Client: The target is a bacterial macro domain-containing protein: MAVEVRKHLPLFLTDSDMVVIPVHVTNQRKSWDRYPINEAKLEYPLAYCHYRRLQDANLTEAGEPVLSIGIESKVICWLPLARDVRRHYKMHWLIRGLRRMNELGLHKKYSIAFPAIGVYEEDKIDPVIVYKSVKKYLGNGAFPVEFFIDF

The starting nanobody, numbered sequentially along its chain, is: QVQLVESGGGSVQAGGSLRLSCAASGNVGSIVFIGWFRQGPGKEREGVASIYKVSDRLYYTDSVKGRFTISQDNAKNTIYLQMNSLKPEDTAMYFCAGVTRIRRGNRYRGLKWYWGRGTQVTVSS

Computed backbone of the complex, before any changes:
């Protein structure tokens, strides 16, 4: 089973069962201006509200996936990669999140759309390492993984 | 269902300009993505410029940045591709493509791609 690269297409233009959205642990004014969060708010408003409620209740943790299941037409996997908007996404939180998704068997249960991470230079995340990590932890599941780049 | 009709193709000398149009009809309000793709001789079809209609975010492939501009006139359900500083490498069949979401009731069922017939652009040296 392969990780399939999708070039020049928006993340939300996907047939996958699950869409992964990088987020922040805390809710700050500008945390939701980052791609793809800003578009997730428009595409999946009920799942956005679900994550916001957990965020406001201090029930989120860096590197721990949060699932919105049965709320929208797709499963939304919120992946906290930073504590707040002033902090950059961290590769070690991404790796923890991928390992947790693997441990939960999400790649055996859902086809997965995974966004470009490393779009923002200030995060200093190498997109090649992200691809290799996604392939390592999610690529041997029961369903294809779509890896979106260049949009 | 959506129909897409391209126009504006033709032959031009290197350095010249062309403006392509794509008129959309049918259930146009359901379009979530619309844009231009091209296929040159012996090459795979590639994205050129597009609009993600949910956020109005624009995309351009690197080889056309600064030379091509995508725009829309929602009153006419038409998108345009202004192509300036054309190069022989831009020679291709240009296709308008649009995507809608398929739903049954309020449940997502998938994506439907719609393609125009294409319009030829030929850039001579």
């Amino acid at each position: 089973m392969a990780v399939e690269v999708r070039k020049h297409l928006p993340l939300f233009l996907t047939d996958s069962d699950m869409v992964v959205i990088p987020v922040h642990v805390t809710n700050q004014r500008k945390s939701w201006d980052r791609y793809p969060i800003n578009e997730a708010k428009l595409e999946y408003p009920l799942a956005y509200c679900h994550y916001r409620r957990l965020q406001d209740a201090n029930l989120t943790e860096a590197g721990e996936p949060v699932l919105s299941i049965g709320i929208e037409s797709k499963v939304i996997c919120w992946l906290p990669l930073a504590r707040d908007v002033r902090r950059h996404y961290k590769m070690h939180w991404l790796i923890r999140g991928l390992r947790r998704m693997n441990e939960l068997g999400l790649h055996k249960k859902y086809s997965i759309a995974f966004p470009a991470i490393g779009v923002y230079e200030e995060d200093k995340i190498d997109p090649v390492i992200v691809y290799k990590s996604v392939k390592k932890y999610l690529g041997n599941g029961a369903f294809p993984v779509e890896f979106f780049i260049d949009f | 269902q959506v129909q897409l009709v391209e126009s504006g193709g033709g032959s031009v000398q290197a350095g010249g300009s062309l403006r392509l149009s794509c008129a959309a009809s049918g259930n146009v309000g359901s379009i979530v993505f619309i844009g231009w793709f091209r296929q040159g001789p012996g090459k795979e079809r590639e994205g050129v410029a597009s609009i993600y209609k949910v956020s109005d975010r624009l995309y351009y492939t690197d080889s056309v940045k600064g030379r091509f501009t995508i725009s829309q006139d929602n009153a006419k359900n038409t998108i345009y591709l202004q192509m300036n500083s054309l190069k022989p490498e831009d020679t291709a069949m240009y296709f308008c493509a649009g995507v809608t979401r398929i739903r049954r009731g309020n449940r997502y069922r998938g994506l439907k791609w719609y393609w125009g017939r294409g319009t030829q652009v030929t850039v001579s040296s």

Consultant: All structures and binding outcomes here are computed, not measured.

Client: Tell me whether Arg101→Lys in the binder's CDR3 affects binding.

Consultant: It doesn't appear to in the predictions, so the parent sequence, our best design so far, keeps arginine. Arg101 forms a salt bridge with target Glu43 and a hydrogen bond to the backbone of target Phe12. Lysine keeps only the salt bridge, suggesting that the charge matters more.

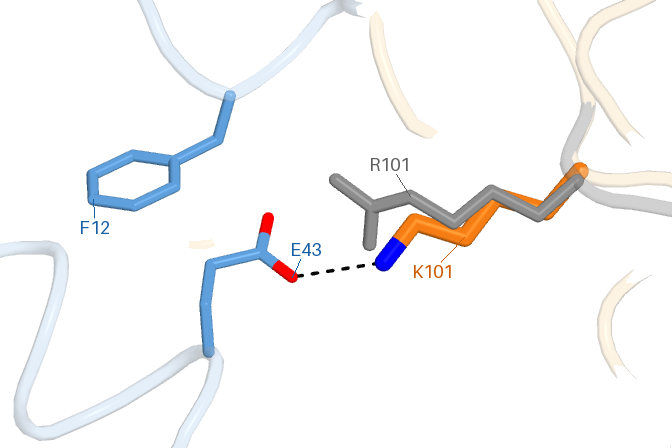
Arg101→Lys beside target Phe12 and Glu43, with the old side chain gray, the new one orange and target residues blue. The close-ups each come from a single predicted structure, whose polar contacts are dashed; a bond that most other predictions lack is treated as absent in the text.

Client: Does Arg101→Asn tend to improve or spoil binding?

Consultant: It spoils predicted binding badly, so Arg101 stays. No reliable bound arrangement emerges. Asparagine is short and neutral, and the likely problem is losing the salt bridge to target Glu43 that both arginine and lysine make.

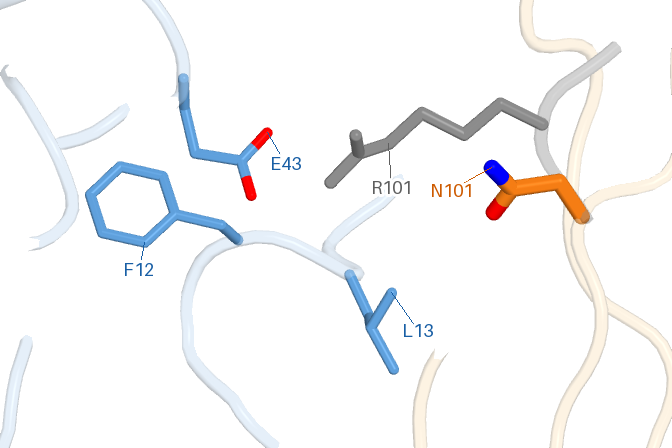
Arg101→Asn near target Phe12, Leu13 and Glu43.

Client: Is Tyr52→Gln in CDR2 something I'd regret ordering?

Consultant: Probably; predicted binding gets far worse, and Tyr52 stays. The tyrosine rests against target Pro10 and Glu39 and hydrogen-bonds to Glu43, whereas the variant cannot be placed with confidence. Glutamine can form hydrogen bonds, but presumably cannot replace the broad ring.

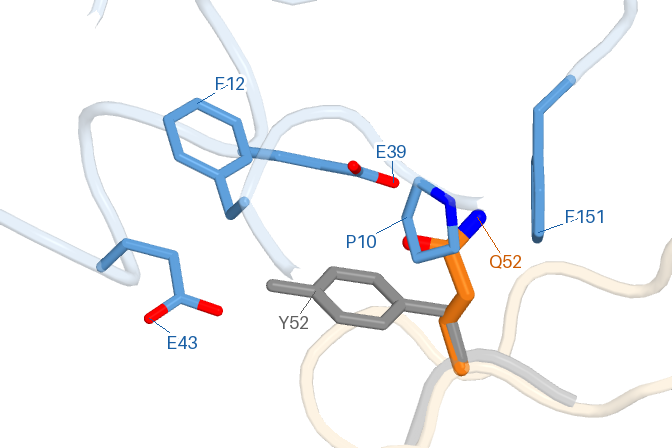
Tyr52→Gln overlaid on the parent's pose, with target Pro10, Glu39 and Glu43.

Client: Does Val54→Asn in CDR2, with Tyr108→Lys in CDR3, strengthen or weaken the complex?

Consultant: It weakens the modelled complex, so neither is kept. Val54 lies against Leu42 and Glu43 on a target helix; asparagine trades that packing for a hydrogen bond to Glu43. Tyr108 only grazes target Ser73, while Lys108 forms a salt bridge with target Asp17, and binder Arg109 gains one with target Glu72. Lost nonpolar packing may outweigh these gains, though this step cannot separate the substitutions.

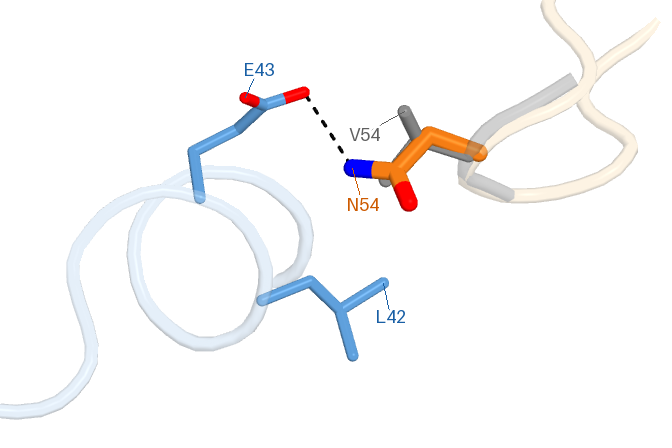
Val54→Asn beside target Leu42 and Glu43.

Client: Claim: a variant with Tyr108→His and Leu111→Phe in CDR3 binds about as well as the parent sequence. True or false?

Consultant: True, as predicted, and the parent sequence stands. His108 gains a hydrogen bond to target Asp15, and Phe111 touches target Thr14 as well as Leu13, which leucine already covers. Meanwhile, binder Arg101 loses its bond to the target's Phe12 backbone, so gains and losses may cancel.

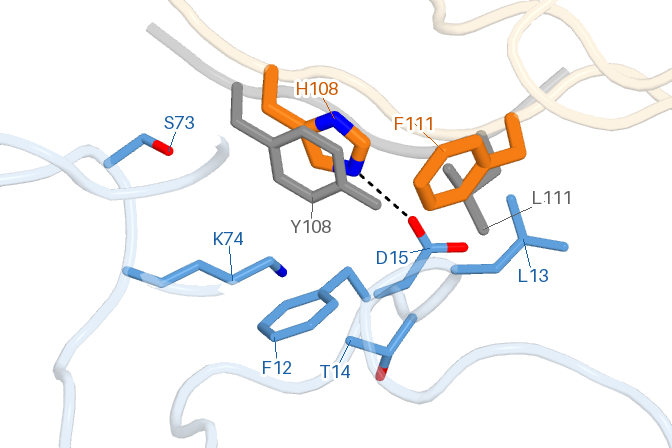
Tyr108→His and Leu111→Phe near target Leu13, Thr14, Asp15 and Ser73.

Client: Is the Val54→Asp variant a weaker or stronger partner?

Consultant: Much weaker, by prediction, so Val54 stays. There is no dependable structure to inspect, but aspartate would replace nonpolar packing on target Leu42 and Glu43 with a negative charge that Glu43 probably repels.

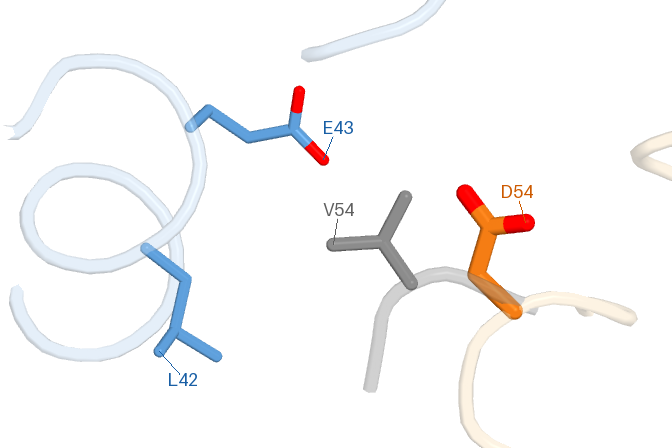
Val54→Asp beside target Leu42 and Glu43.

Client: Tell me whether Phe33→Tyr in CDR1, together with Val54→Leu, affects binding.

Consultant: It seems to: computed binding weakens sharply, and both are dropped. Phe33 nestles among target Pro10, Leu13 and Phe151. Tyrosine gains packing and a backbone hydrogen bond at target His8 but loses Phe151, while Leu54 touches the same residues as valine. The hydroxyl may suit this nonpolar patch poorly, or leucine's shape may fit badly; the contacts don't settle which.

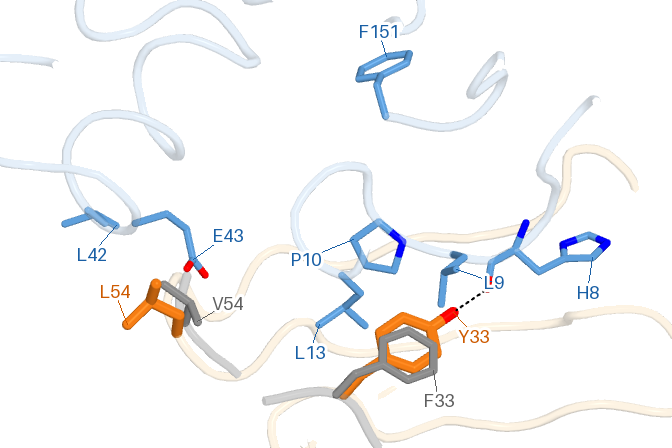
Phe33→Tyr and Val54→Leu with target His8, Pro10, Leu13, Leu42, Glu43 and Phe151.

Client: Let me know whether Ser50→Asp with Tyr52→Asp, both in CDR2, tends to improve or spoil binding.

Consultant: The pair is predicted to spoil it severely and is not kept. Ser50 only brushes target Phe151, but Tyr52 is well engaged, and the variant finds no convincing placement. Removing the ring while adding two negative charges near target Glu39 and Glu43 is a plausible cause.

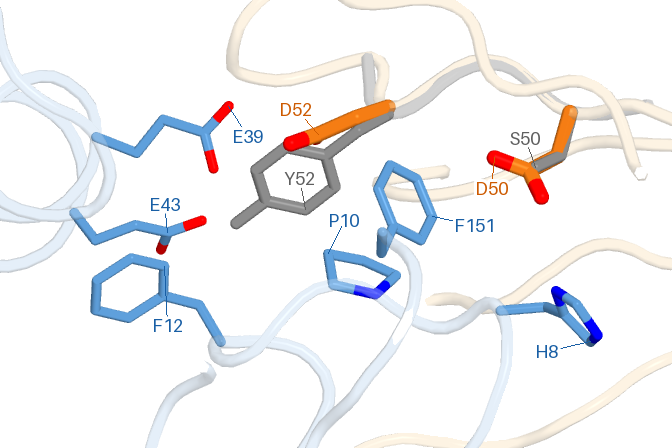
Ser50→Asp and Tyr52→Asp overlaid on the parent's pose, with target Pro10, Glu39, Glu43 and Phe151.

Client: Would I regret ordering Val32→Ala in CDR1 with Arg107→Ser in CDR3?

Consultant: No, predicted binding improves, and both enter the parent sequence. Ala32 gives up most of valine's contact with target Leu13. Ser107 skims target Ser73, whereas arginine has no lasting partner. Elsewhere, binder Arg101 now leans on Leu13, the backbone of binder Gly110 hydrogen-bonds to target Asp15, and binder Trp113 leaves target Leu9. The benefit may come from CDR3 settling differently, but neither substitution can be credited alone.

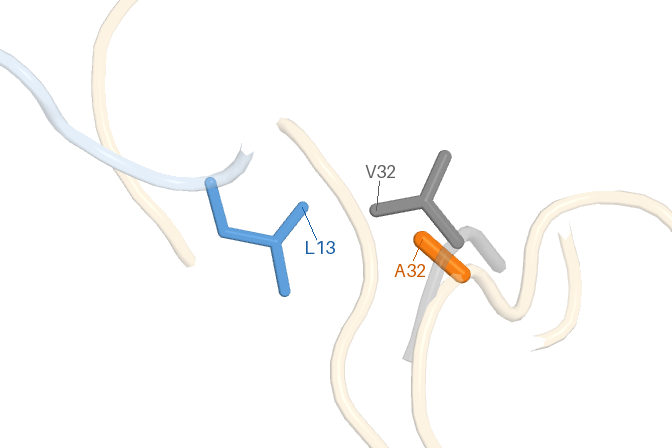
Val32→Ala beside target Leu13.

Client: Does Phe33→Val, with Ser55→Ala in CDR2, strengthen or weaken the complex?

Consultant: It greatly weakens the predicted complex, so neither carries forward. The bound arrangement becomes uncertain. Valine probably cannot span target Pro10, Leu13 and Phe151 as the ring does, and alanine lacks the hydroxyl that lets Ser55 hydrogen-bond to target Glu39. Either loss could be responsible.

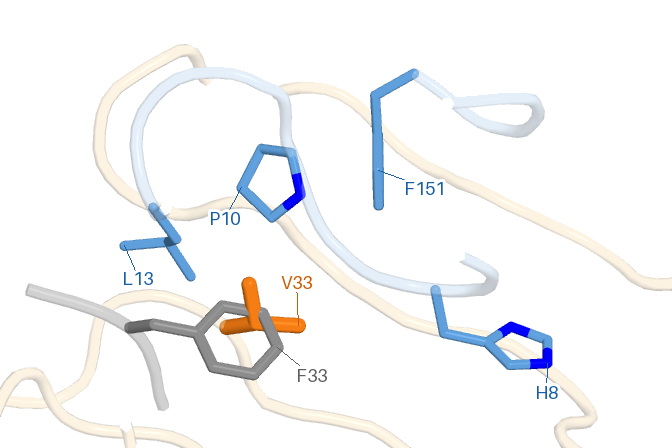
Phe33→Val among target His8, Pro10, Leu13 and Phe151.

Client: Claim: the variant with Tyr52→Asp and Ser55→Gln and the parent sequence bind about equally. True or false?

Consultant: False; the variant is expected to bind far worse and is set aside. It has no trustworthy pose. In the parent sequence, Tyr52 and Ser55 hydrogen-bond to target Glu43 and Glu39 respectively. Aspartate would bring like charge to that acidic patch and give up the ring's packing, while glutamine may be too long for serine's place.

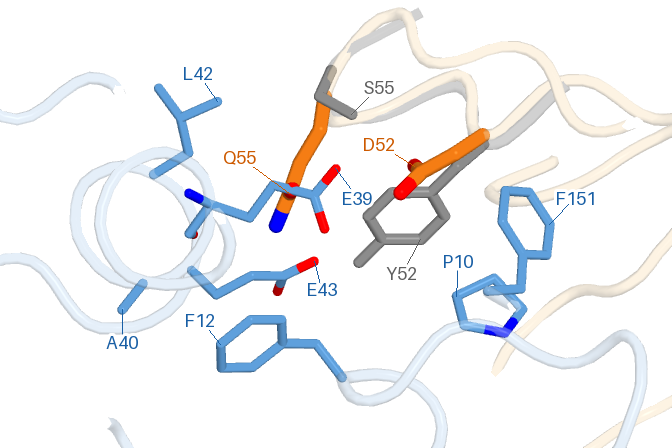
Tyr52→Asp and Ser55→Gln overlaid on the parent's pose, with target Pro10, Glu39 and Glu43.

Client: Is the CDR2 variant with Ser55→Arg and Arg57→Tyr a weaker or stronger partner?

Consultant: Far weaker, it appears from the predictions, so the parent sequence is unchanged. No clear binding mode emerges. The pair removes Ser55's hydrogen bond and Arg57's salt bridge, both to target Glu39. Moving the positive charge to position 55 apparently doesn't compensate, perhaps because arginine is too bulky there.

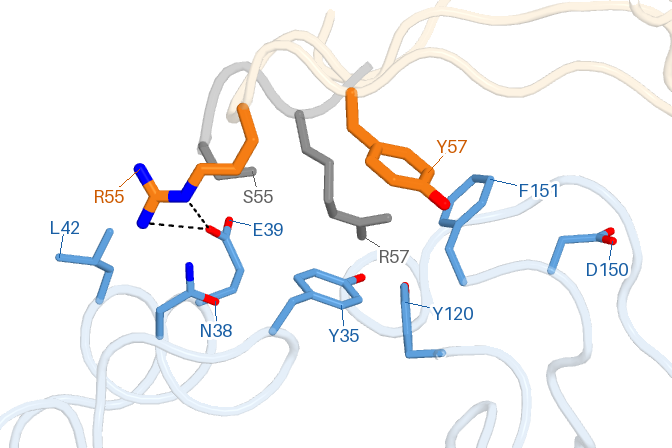
Ser55→Arg and Arg57→Tyr near target Tyr35, Glu39 and Phe151.

Client: Tell me whether Leu58→Met in CDR2, with Gly110→Leu in CDR3, affects binding.

Consultant: It seems to: modelled binding weakens, and neither is kept. Met58 loses leucine's faint contact with target Phe151, and Leu110 loses glycine's backbone hydrogen bond to target Asp15. Binder Arg101 also lets go of target Phe12 and Leu13, and binder Phe37 of target His8, although binder Val99 and Trp113 gain packing on target Leu13 and Leu9. Glycine may permit a loop shape that leucine disfavors.

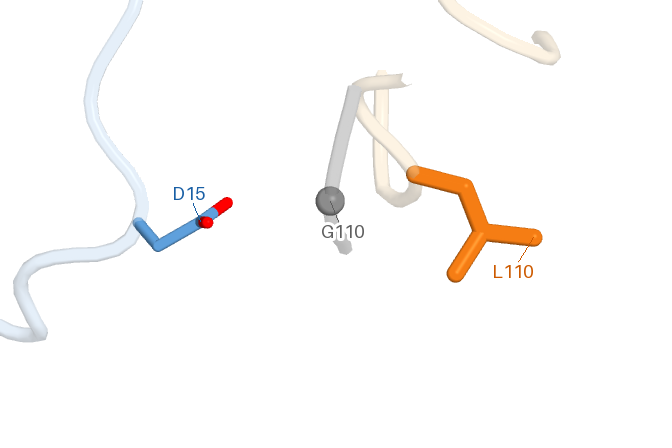
Gly110→Leu beside target Asp15.

Client: Does Arg57→Lys with Tyr59→Phe, both in CDR2, tend to improve or spoil binding?

Consultant: It tends to improve predicted binding, and both join the parent sequence. Lys57 stays against target Tyr35 but gives up arginine's contact with Phe151 and salt bridge with Glu39. Phe59 keeps target Phe151 and gains Tyr35, leaving His8 and the hydrogen bond to Asp150. Binder Tyr52 shifts from target Leu13 to Phe12, and binder Trp113 regains target Leu9. Better aromatic packing may outweigh the lost polar bonds, though each substitution's share is unknown.

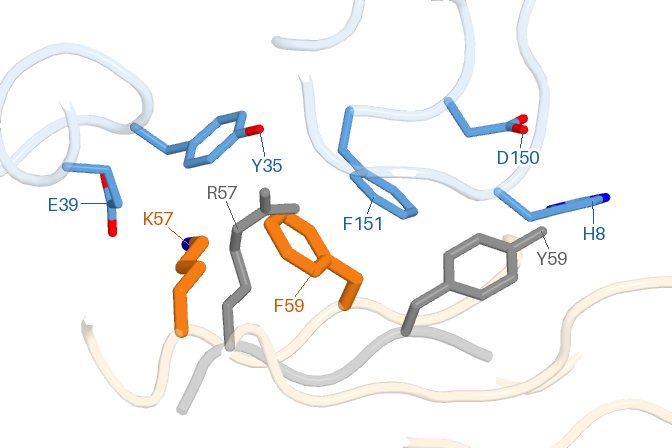
Arg57→Lys and Tyr59→Phe with target His8, Tyr35, Glu39, Asp150 and Phe151.

Client: Is Val54→Ile something I'd regret ordering?

Consultant: No, it improves predicted binding and is kept. Isoleucine lies against target Leu42 and Glu43, just as valine does. It retains valine's branching next to the backbone, unlike leucine, and its extra carbon may fill the space more snugly.

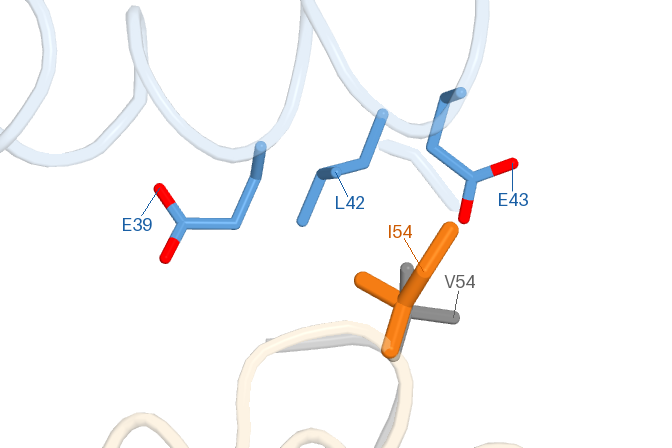
Val54→Ile beside target Glu39, Leu42 and Glu43.

Client: Which design is best overall?

Consultant: The one carrying Val32→Ala, Val54→Ile, Arg57→Lys, Tyr59→Phe and Arg107→Ser. It has a confidently modelled interface and is predicted to bind far better than the start: QVQLVESGGGSVQAGGSLRLSCAASGNVGSIAFIGWFRQGPGKEREGVASIYKISDKLFYTDSVKGRFTISQDNAKNTIYLQMNSLKPEDTAMYFCAGVTRIRRGNSYRGLKWYWGRGTQVTVSS

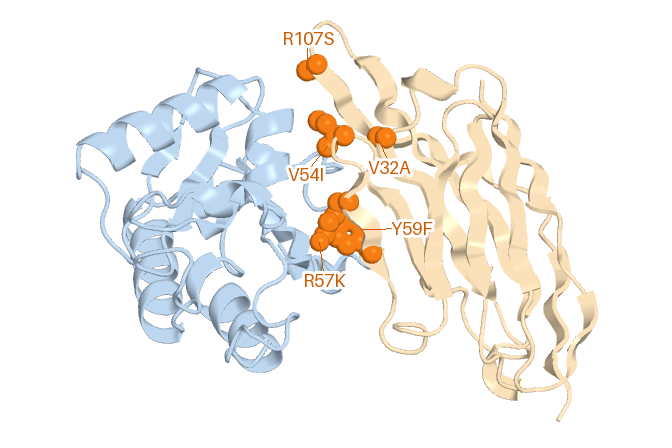
The final complex, with the target pale blue, the binder pale orange and side chains that differ from the start as orange spheres.

Client: What does this target want from a binder?

Consultant: The predictions favor nonpolar cover for target Leu9, Pro10, Leu13, Tyr35 and Phe151, supplied by binder Phe33, Phe59, Leu111 and Trp113. Facing the target's acidic helix, with Glu39, Leu42 and Glu43, they favor tyrosine at binder position 52, a beta-branched hydrophobe at 54, preferably isoleucine, and a long, positive side chain at 101. Small residues at 32 and 107, a hydrogen-bonding serine at 55, lysine at 57 and glycine at 110 also look useful, though these, like the phenylalanines at 33 and 59, rest on paired substitutions.

The predictions disfavor acidic side chains facing the target's glutamates, loss of the ring at 52 and probably at 33, and a short, neutral residue at 101. Extra hydrogen bonds or salt bridges do not reliably help, particularly when packing is lost along the way.